# Varying an antibody Fv against an XRE family transcriptional regulator

The target is an XRE family transcriptional regulator from Enterobacteriaceae, possibly a single domain of it: MNKHTLTRISEEAFNELARIKQTTNLPHQTVMQLAIAKEVTESDLLKYPVSKGRKHIRITQDALDTLKGLNNFKIDIARLLSIKIRKLSLEV

The starting Fv, with heavy (H:) and light (L:) chains each numbered sequentially: VH: QVQLVQSGAEVKKPGASVKVSCKASGYISLLDSIHWVRQAPGQGLEWMGRIMINYDIIKYAPRLQDRVTMTRDTSTSTVYMELSSLRSEDTAVYYCARSYYDNGFEYWGQGTTVTVSS VL: DVVMTQSPLSLPVTLGQPASISCKSSQSREHKENDDLLHWFQQRPGQSPRRLIYKVSNRSSGVPDRFSGSGSGTDFTLKISRVEAEDVGVYYCMQRVRALYTFGQGTRLEIK

Predicted structure:
Amino acid sequence: MNKHTLTRISEEAFNELARIKQTTNLPHQTVMQLAIAKEVTESDLLKYPVSKGRKHIRITQDALDTLKGLNNFKIDIARLLSIKIRKLSLEV
Amino acid sequence: QVQLVQSGAEVKKPGASVKVSCKASGYISLLDSIHWVRQAPGQGLEWMGRIMINYDIIKYAPRLQDRVTMTRDTSTSTVYMELSSLRSEDTAVYYCARSYYDNGFEYWGQGTTVTVSS
Amino acid sequence: DVVMTQSPLSLPVTLGQPASISCKSSQSREHKENDDLLHWFQQRPGQSPRRLIYKVSNRSSGVPDRFSGSGSGTDFTLKISRVEAEDVGVYYCMQRVRALYTFGQGTRLEIK
Repeated sequence: MNKHTLTRISEEAFNELARIKQTTNLPHQTVMQLAIAKEVTESDLLKYPVSKGRKHIRITQDALDTLKGLNNFKIDIARLLSIKIRKLSLEV
Repeated sequence: QVQLVQSGAEVKKPGASVKVSCKASGYISLLDSIHWVRQAPGQGLEWMGRIMINYDIIKYAPRLQDRVTMTRDTSTSTVYMELSSLRSEDTAVYYCARSYYDNGFEYWGQGTTVTVSS
Repeated sequence: DVVMTQSPLSLPVTLGQPASISCKSSQSREHKENDDLLHWFQQRPGQSPRRLIYKVSNRSSGVPDRFSGSGSGTDFTLKISRVEAEDVGVYYCMQRVRALYTFGQGTRLEIK
């Protein structure tokens, strides 16, 4: 079931997500799947510190469930997704 | 098992174009990319650019961006590199290489020799 | 643009002795998000390159444990603890900075 819900990301990740969508012309759901596939390591937690500001974005329930299953560091889901988006932005 | 198989050797005149193919087999993930790397005779490796196998996310080396085009055919898992306005210094072996995440280039094709003779 | 500088460019080594290859990045230390994206490749005579080490210190599958990588920031090292005849070839470092990739010039390892 591909129902949509809202989740939060950092302001930096929100701006990068907008840039990725504009540059690639890919659908929002496609960009989210690509971001979720980015690996996050322990060193990434140091490279991408917690930042202020939160923005709401749409995510499918299936993508959110996948994201939660990849939370090996047991960190805030908004932070995890924000790091993944910022890492995807390095490909664009 | 992952393999990268490239098209055969090419001989071209200056000013022409060349198009080299790279067919990927085996499991392909969402983030897999094909890179193109060339090596002139007796010289080192030069990165030319990258295309994701399943998406139009492409990056070219700035030195080559005006002459290189990378495309894909997702139905055959094949990517292509086309280099235009060929010069003698473009004589090289052209490799494709596959990356998975940020782990560098784990798999390499056999190379394609391109000779540009005046 | 990032420049990767290898030294030495030519490395004659006696069989069984250690070898060390240096790779230095021109990248500013203020761009720390790319520090771990340094890789090493081996190209034996007449062959395609193969990945030896990825992300500074991780050995690829099938690479002997006599190969090791280390470093941080702008300075990275590949070490071979005991050089064997099959180690002859050219070694390249490569760093990714954002979406761009840059190889070092290569180091030719030869047996004396």

All structures and binding outcomes here are computed predictions, and none comes from an assay.

## 1. H:L30I

Consider H:L30I, which is predicted to improve binding over the starting Fv. In CDR-H1, H:Leu30 rests against Gln33 and Leu34 on a target helix, and isoleucine keeps the same partners. Its earlier branch point may fit the helix surface better, though the contacts alone do not explain the gain. This variant becomes the working design.

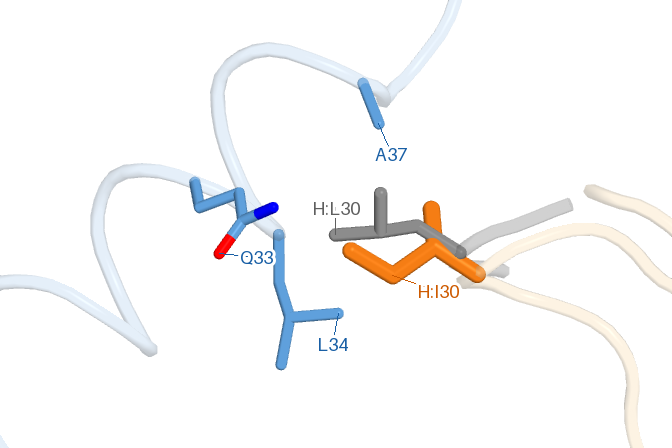
H:L30I, with the old side chain in gray, the new one in orange, and target Gln33, Leu34 and Ala37 in blue. Dashes in these pictures mark polar contacts in a single prediction; the discussion ignores those that don't recur across predictions.

## 2. L:N34D and L:A99V

With L:N34D and L:A99V in place, predicted binding is weaker than for the working design. Position L:34 only grazes target Leu90 with either side chain. In CDR-L3, L:Ala99 forms a backbone-to-backbone hydrogen bond with that leucine, which disappears with valine. H:Met52 also loses contact with target Glu91, and H:Ile57 with target Leu26. The bulkier valine may push the backbones apart, but neither change is tested alone. Both are dropped.

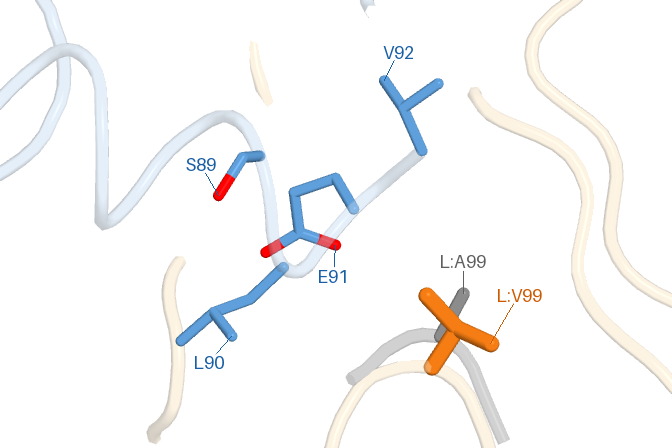
L:A99V beside target Ser89, Leu90, Glu91 and Val92.

## 3. L:R98W

Introduced into the working design, L:R98W produces a loss in computed binding. L:Arg98 in CDR-L3 forms a salt bridge with target Glu16 while lying near the like-charged target Arg19. Tryptophan gives up both interactions and leans against target Leu90 instead. The new hydrophobic contact apparently does not repay the lost charge pairing, so arginine stays.

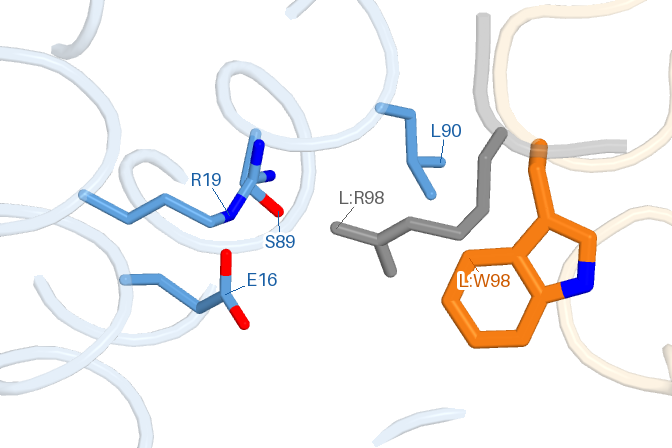
L:R98W with target Glu16, Arg19, Ser89 and Leu90.

## 4. H:R50S

The prediction for H:R50S on this target is a large impairment. H:Arg50 in CDR-H2 holds target Glu91 through a salt bridge, a hydrogen bond to its backbone and close packing. Serine is short and uncharged, and the variant has no reliably modelled binding position. This suggests that the arginine anchors the complex, and it is retained.

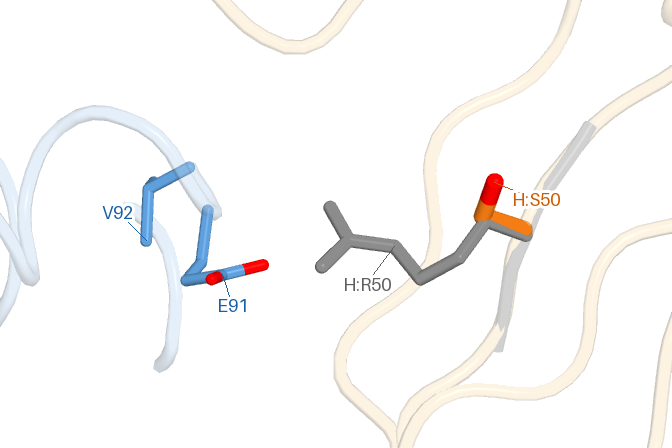
H:R50S, overlaid on the working design's pose, near target Glu91 and Val92.

## 5. H:I57N

If H:I57N is introduced, binding is expected to weaken greatly. H:Ile57 in CDR-H2 sits against target Thr24 and Leu26, whereas with asparagine the complex cannot be modelled with confidence. Asparagine is similar in size, but its polar amide probably makes a poor cover for this largely nonpolar patch. Isoleucine stays.

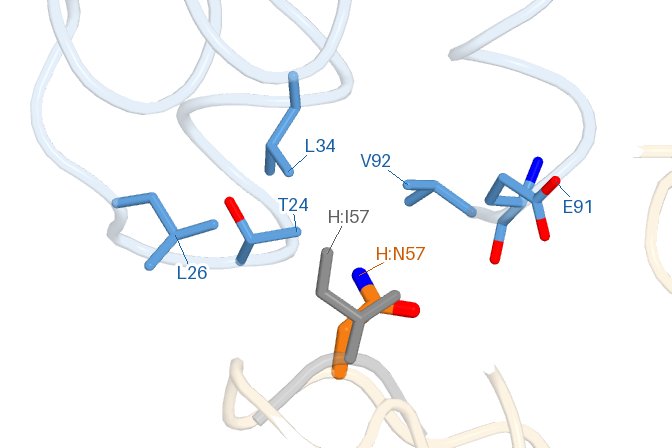
H:I57N, overlaid on the working design's pose, with target Thr24, Leu26, Leu34, Glu91 and Val92.

## 6. H:M52F

Under H:M52F, predicted binding is far better. At this CDR-H2 position, both methionine and phenylalanine lie against target Glu91. Elsewhere, L:Ala99 gains contact with the same glutamate, while H:Ile57 loses its contact with target Thr24. A rigid, flat ring may support the glutamate's nonpolar stem better than flexible methionine does, although such modest shifts do not fully explain so large a gain. The change joins the working design.

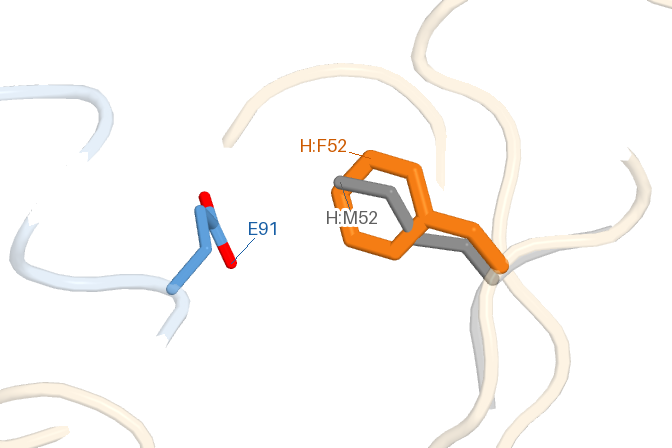
H:M52F next to target Glu91.

## 7. H:Y55F and H:Y101F

Consider H:Y55F with H:Y101F, which together are predicted to worsen binding sharply. H:Tyr55 in CDR-H2 covers target Thr30 and Leu34, and H:Tyr101 in CDR-H3 meets target Glu39. Each change removes only a hydroxyl, yet no dependable bound arrangement emerges. Neither tyrosine makes a hydrogen bond to the target in the working design, so the contacts leave the loss unexplained, and it cannot be assigned to either change. Neither is kept.

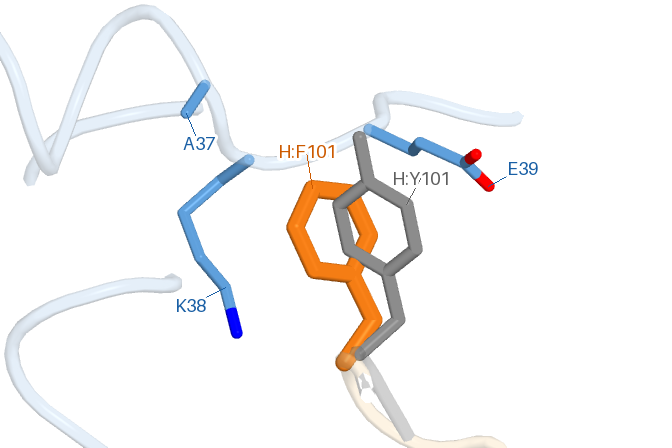
H:Y101F, overlaid on the working design's pose, near target Ala37, Lys38 and Glu39.

## 8. H:F52W and L:E33T

With H:F52W and L:E33T in place, modelled binding is weaker than for the working design. Tryptophan keeps the contact with target Glu91 and extends to target Leu34 and Leu88. In CDR-L1, L:Glu33 rests on target Leu90, whereas threonine merely brushes target Lys47. Crowding by the larger ring or the lost light-chain contact could be responsible. The pair is set aside.

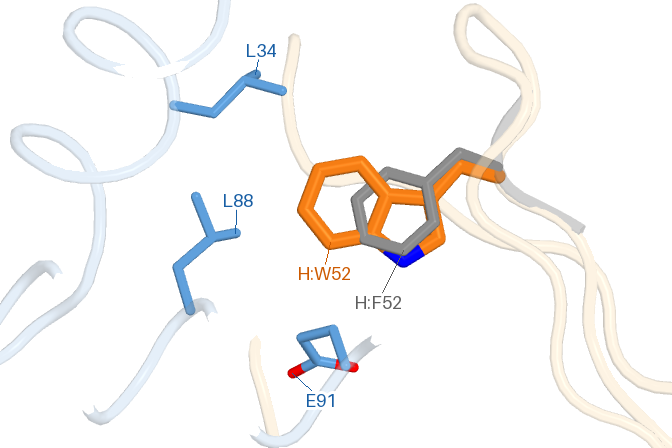
H:F52W among target Leu34, Leu88 and Glu91.

## 9. L:R96N

Introduced into the working design, L:R96N produces a large predicted loss in binding. L:Arg96 in CDR-L3 donates a hydrogen bond to the backbone of target Leu90 and forms a salt bridge with target Glu91. With asparagine, the Fv's placement becomes uncertain. An amide can donate hydrogen bonds too, but it probably lacks the reach and charge needed here. Arginine remains.

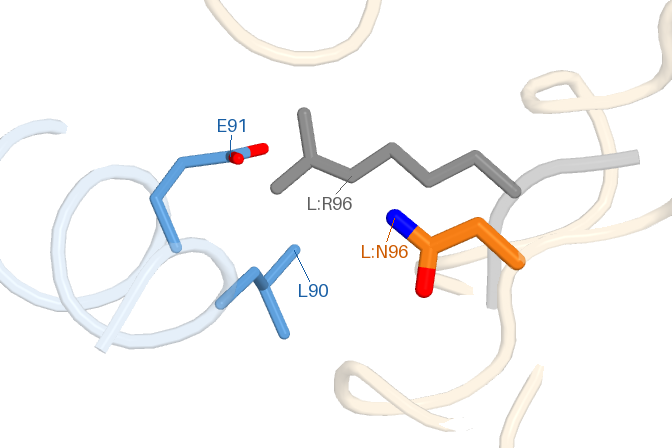
L:R96N with target Leu90 and Glu91.

## 10. L:R96D

For L:R96D on this target, the forecast is a severe impairment. Aspartate loses the arginine's bonds to target Leu90 and Glu91 and finds no lasting partner. The backbone hydrogen bond between L:Ala99 and target Leu90 also goes, as does the contact of H:Tyr101 with target Glu39. Together with the asparagine result, this points to a need for a long, positive side chain, and a negative one may also repel the glutamate. The change is discarded.

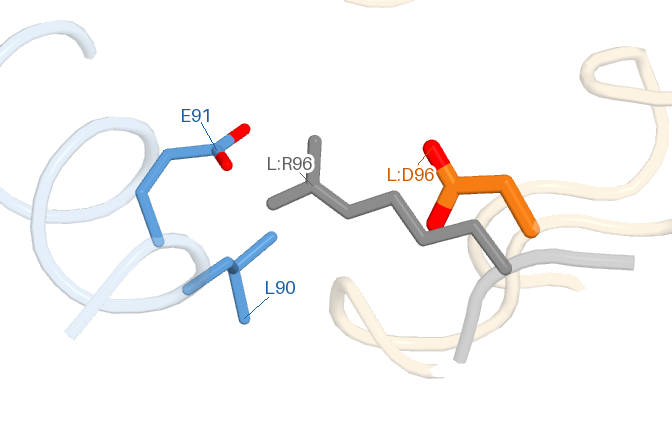
L:R96D with target Leu90 and Glu91.

## 11. H:D102E and L:K32R

If H:D102E and L:K32R are introduced, binding is expected to stay about the same. H:Asp102 in CDR-H3 pairs with target Lys38 but lies close to the negative target Glu91. The longer glutamate pairs with target Lys87 instead and avoids that close approach. In CDR-L1, L:Lys32 skims target Lys47, while arginine makes no consistent contact. The salt bridges may be an even trade, or the changes may offset each other. The working design is unchanged.

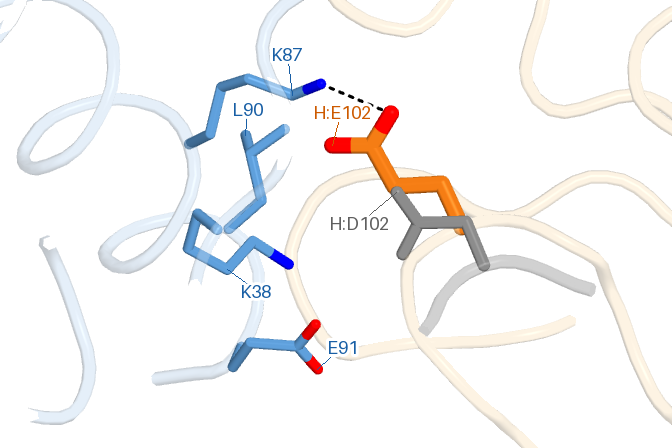
H:D102E with target Lys38, Lys87, Leu90 and Glu91.

## 12. H:Y101G and H:D102E

Under H:Y101G and H:D102E, computed binding is better. Glycine gives up the tyrosine's contact with target Glu39 and only just reaches target Glu91. At H:102, the salt bridge again moves from target Lys38 to Lys87. Since the previous variant makes the same switch without a gain, glycine may give CDR-H3 the room or flexibility to benefit from it. Neither change is tested alone, so the credit belongs to the pair, and both enter the working design.

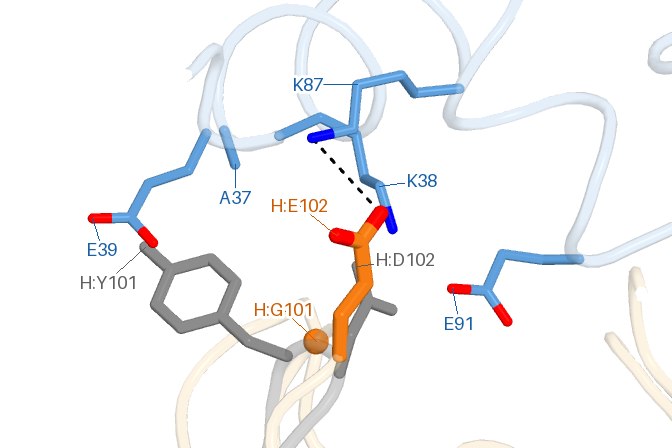
H:Y101G and H:D102E with target Ala37, Lys38, Glu39, Lys87 and Glu91.

## 13. H:I30Y and H:K59V

Consider H:I30Y with H:K59V, a pairing predicted to worsen binding. H:Ile30 now nestles against target Gln33, Leu34 and Ala37, and tyrosine loses the alanine contact. Position H:59 in CDR-H2 stays peripheral, grazing target Val92 as lysine and target Glu91 as valine. The large ring may suit the helix less well than a compact side chain, though removing the lysine could also matter. Both changes are dropped.

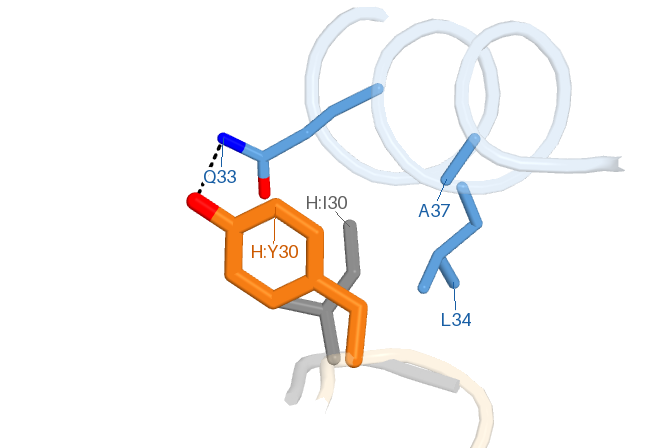
H:I30Y beside target Gln33, Leu34 and Ala37.

## 14. L:N34Y and L:R96K

With L:N34Y and L:R96K in place, predicted binding is about the same as for the working design. L:Asn34 in CDR-L1 has no stable partner, while tyrosine reaches target Leu90. Lysine at L:96 preserves the salt bridge with target Glu91 and makes a hydrogen bond to the target Leu90 backbone, which arginine lacks in the current working design. This supports the need for a long, positive side chain, although the tyrosine could be masking a cost. Neither change is adopted.

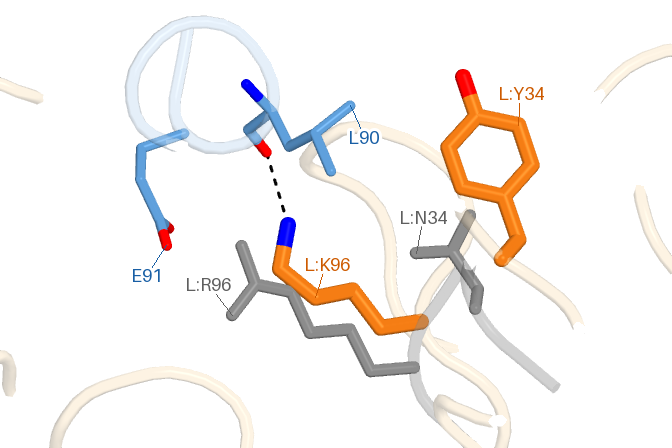
L:N34Y and L:R96K with target Leu90 and Glu91.

## 15. L:H31Y and L:N34G

Introduced into the working design, L:H31Y and L:N34G produce no net change in modelled binding. Neither CDR-L1 position engages the target consistently before or after, which probably explains the tolerance. Nearby L:Glu33 gains contact with target Leu90, without evident benefit. The pair is not carried forward.

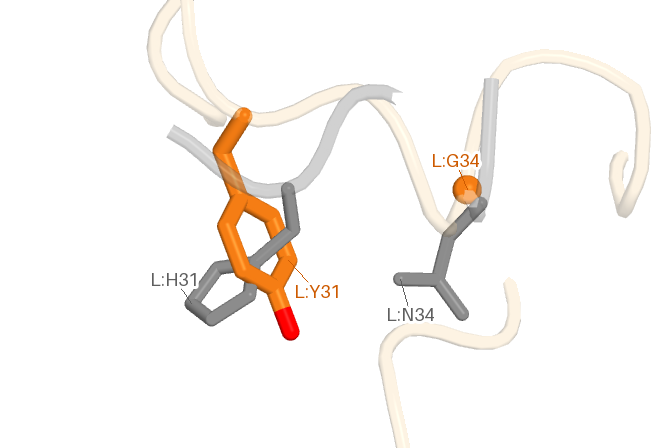
L:H31Y and L:N34G, with no target residue near enough to be drawn.

## 16. H:F52W

H:F52W alone on this target is a predicted impairment. As in variant 8, tryptophan adds target Leu34 and Leu88 to phenylalanine's contact with target Glu91, but this time the loss can be assigned to it. Touching more of the target need not mean fitting better, and the larger ring may strain its surroundings. Phenylalanine stays.

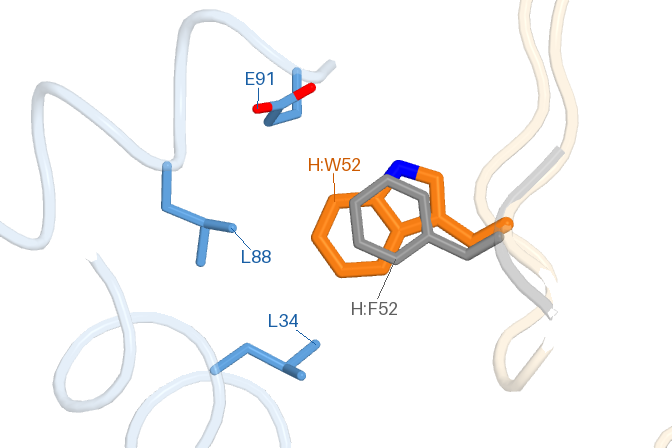
H:F52W with target Leu34, Leu88 and Glu91.

## 17. H:D56Y and H:I57R

If H:D56Y and H:I57R are introduced, binding is expected to weaken drastically. In CDR-H2, H:Asp56 lightly touches target Thr24, while H:Ile57 lies against target Thr24 and Leu26. The variant yields no trustworthy model of the complex. As with asparagine in variant 5, losing the hydrophobic side chain at H:57 is a plausible cause, though the new tyrosine may contribute. Neither change is kept.

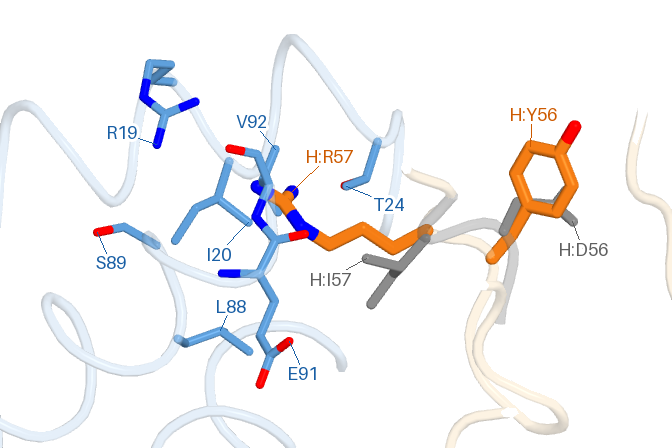
H:D56Y and H:I57R, overlaid on the working design's pose, with target residues including Arg19, Thr24, Leu88 and Glu91.

## The final design and what the target favors

The best design is variant 12, which carries H:L30I, H:M52F, H:Y101G and H:D102E. It is predicted to bind far better than the starting Fv, and its interface is modelled with confidence.

Final sequence: VH: QVQLVQSGAEVKKPGASVKVSCKASGYISILDSIHWVRQAPGQGLEWMGRIFINYDIIKYAPRLQDRVTMTRDTSTSTVYMELSSLRSEDTAVYYCARSYGENGFEYWGQGTTVTVSS VL: DVVMTQSPLSLPVTLGQPASISCKSSQSREHKENDDLLHWFQQRPGQSPRRLIYKVSNRSSGVPDRFSGSGSGTDFTLKISRVEAEDVGVYYCMQRVRALYTFGQGTRLEIK

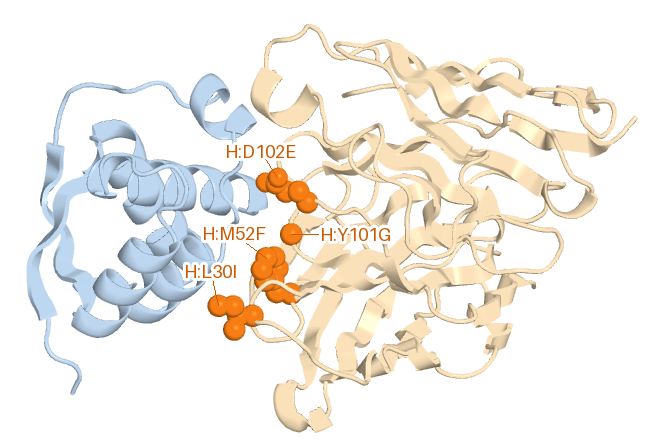
The whole final complex, with the target in pale blue, the Fv in pale orange and the side chains that differ from the start as orange spheres.

The predictions favor a binder built around target Glu91. Long, positive side chains at H:50 and L:96 pair with its charge, and phenylalanine at H:52 lies against it. Alanine at L:99 appears to let the backbone bond with neighboring target Leu90.

Around this center, they favor nonpolar cover for the target surface from Thr24 to Ala37, supplied by H:Ile30, H:Leu31, H:Tyr55 and H:Ile57. Acidic side chains meet the target's lysines: L:Asp36 pairs with Lys47, and H:Glu102, favored together with H:Gly101, pairs with Lys87.

The predictions argue against removing the positive charge at H:50 or L:96, making H:57 polar, or placing tryptophan at H:52 or L:98. Evidence from paired changes also cautions, less firmly, against extra bulk at H:30 or L:99 and against phenylalanine at H:55 and H:101 together. Positions L:31 and L:34 appear more tolerant, but no variant involving them improves predicted binding.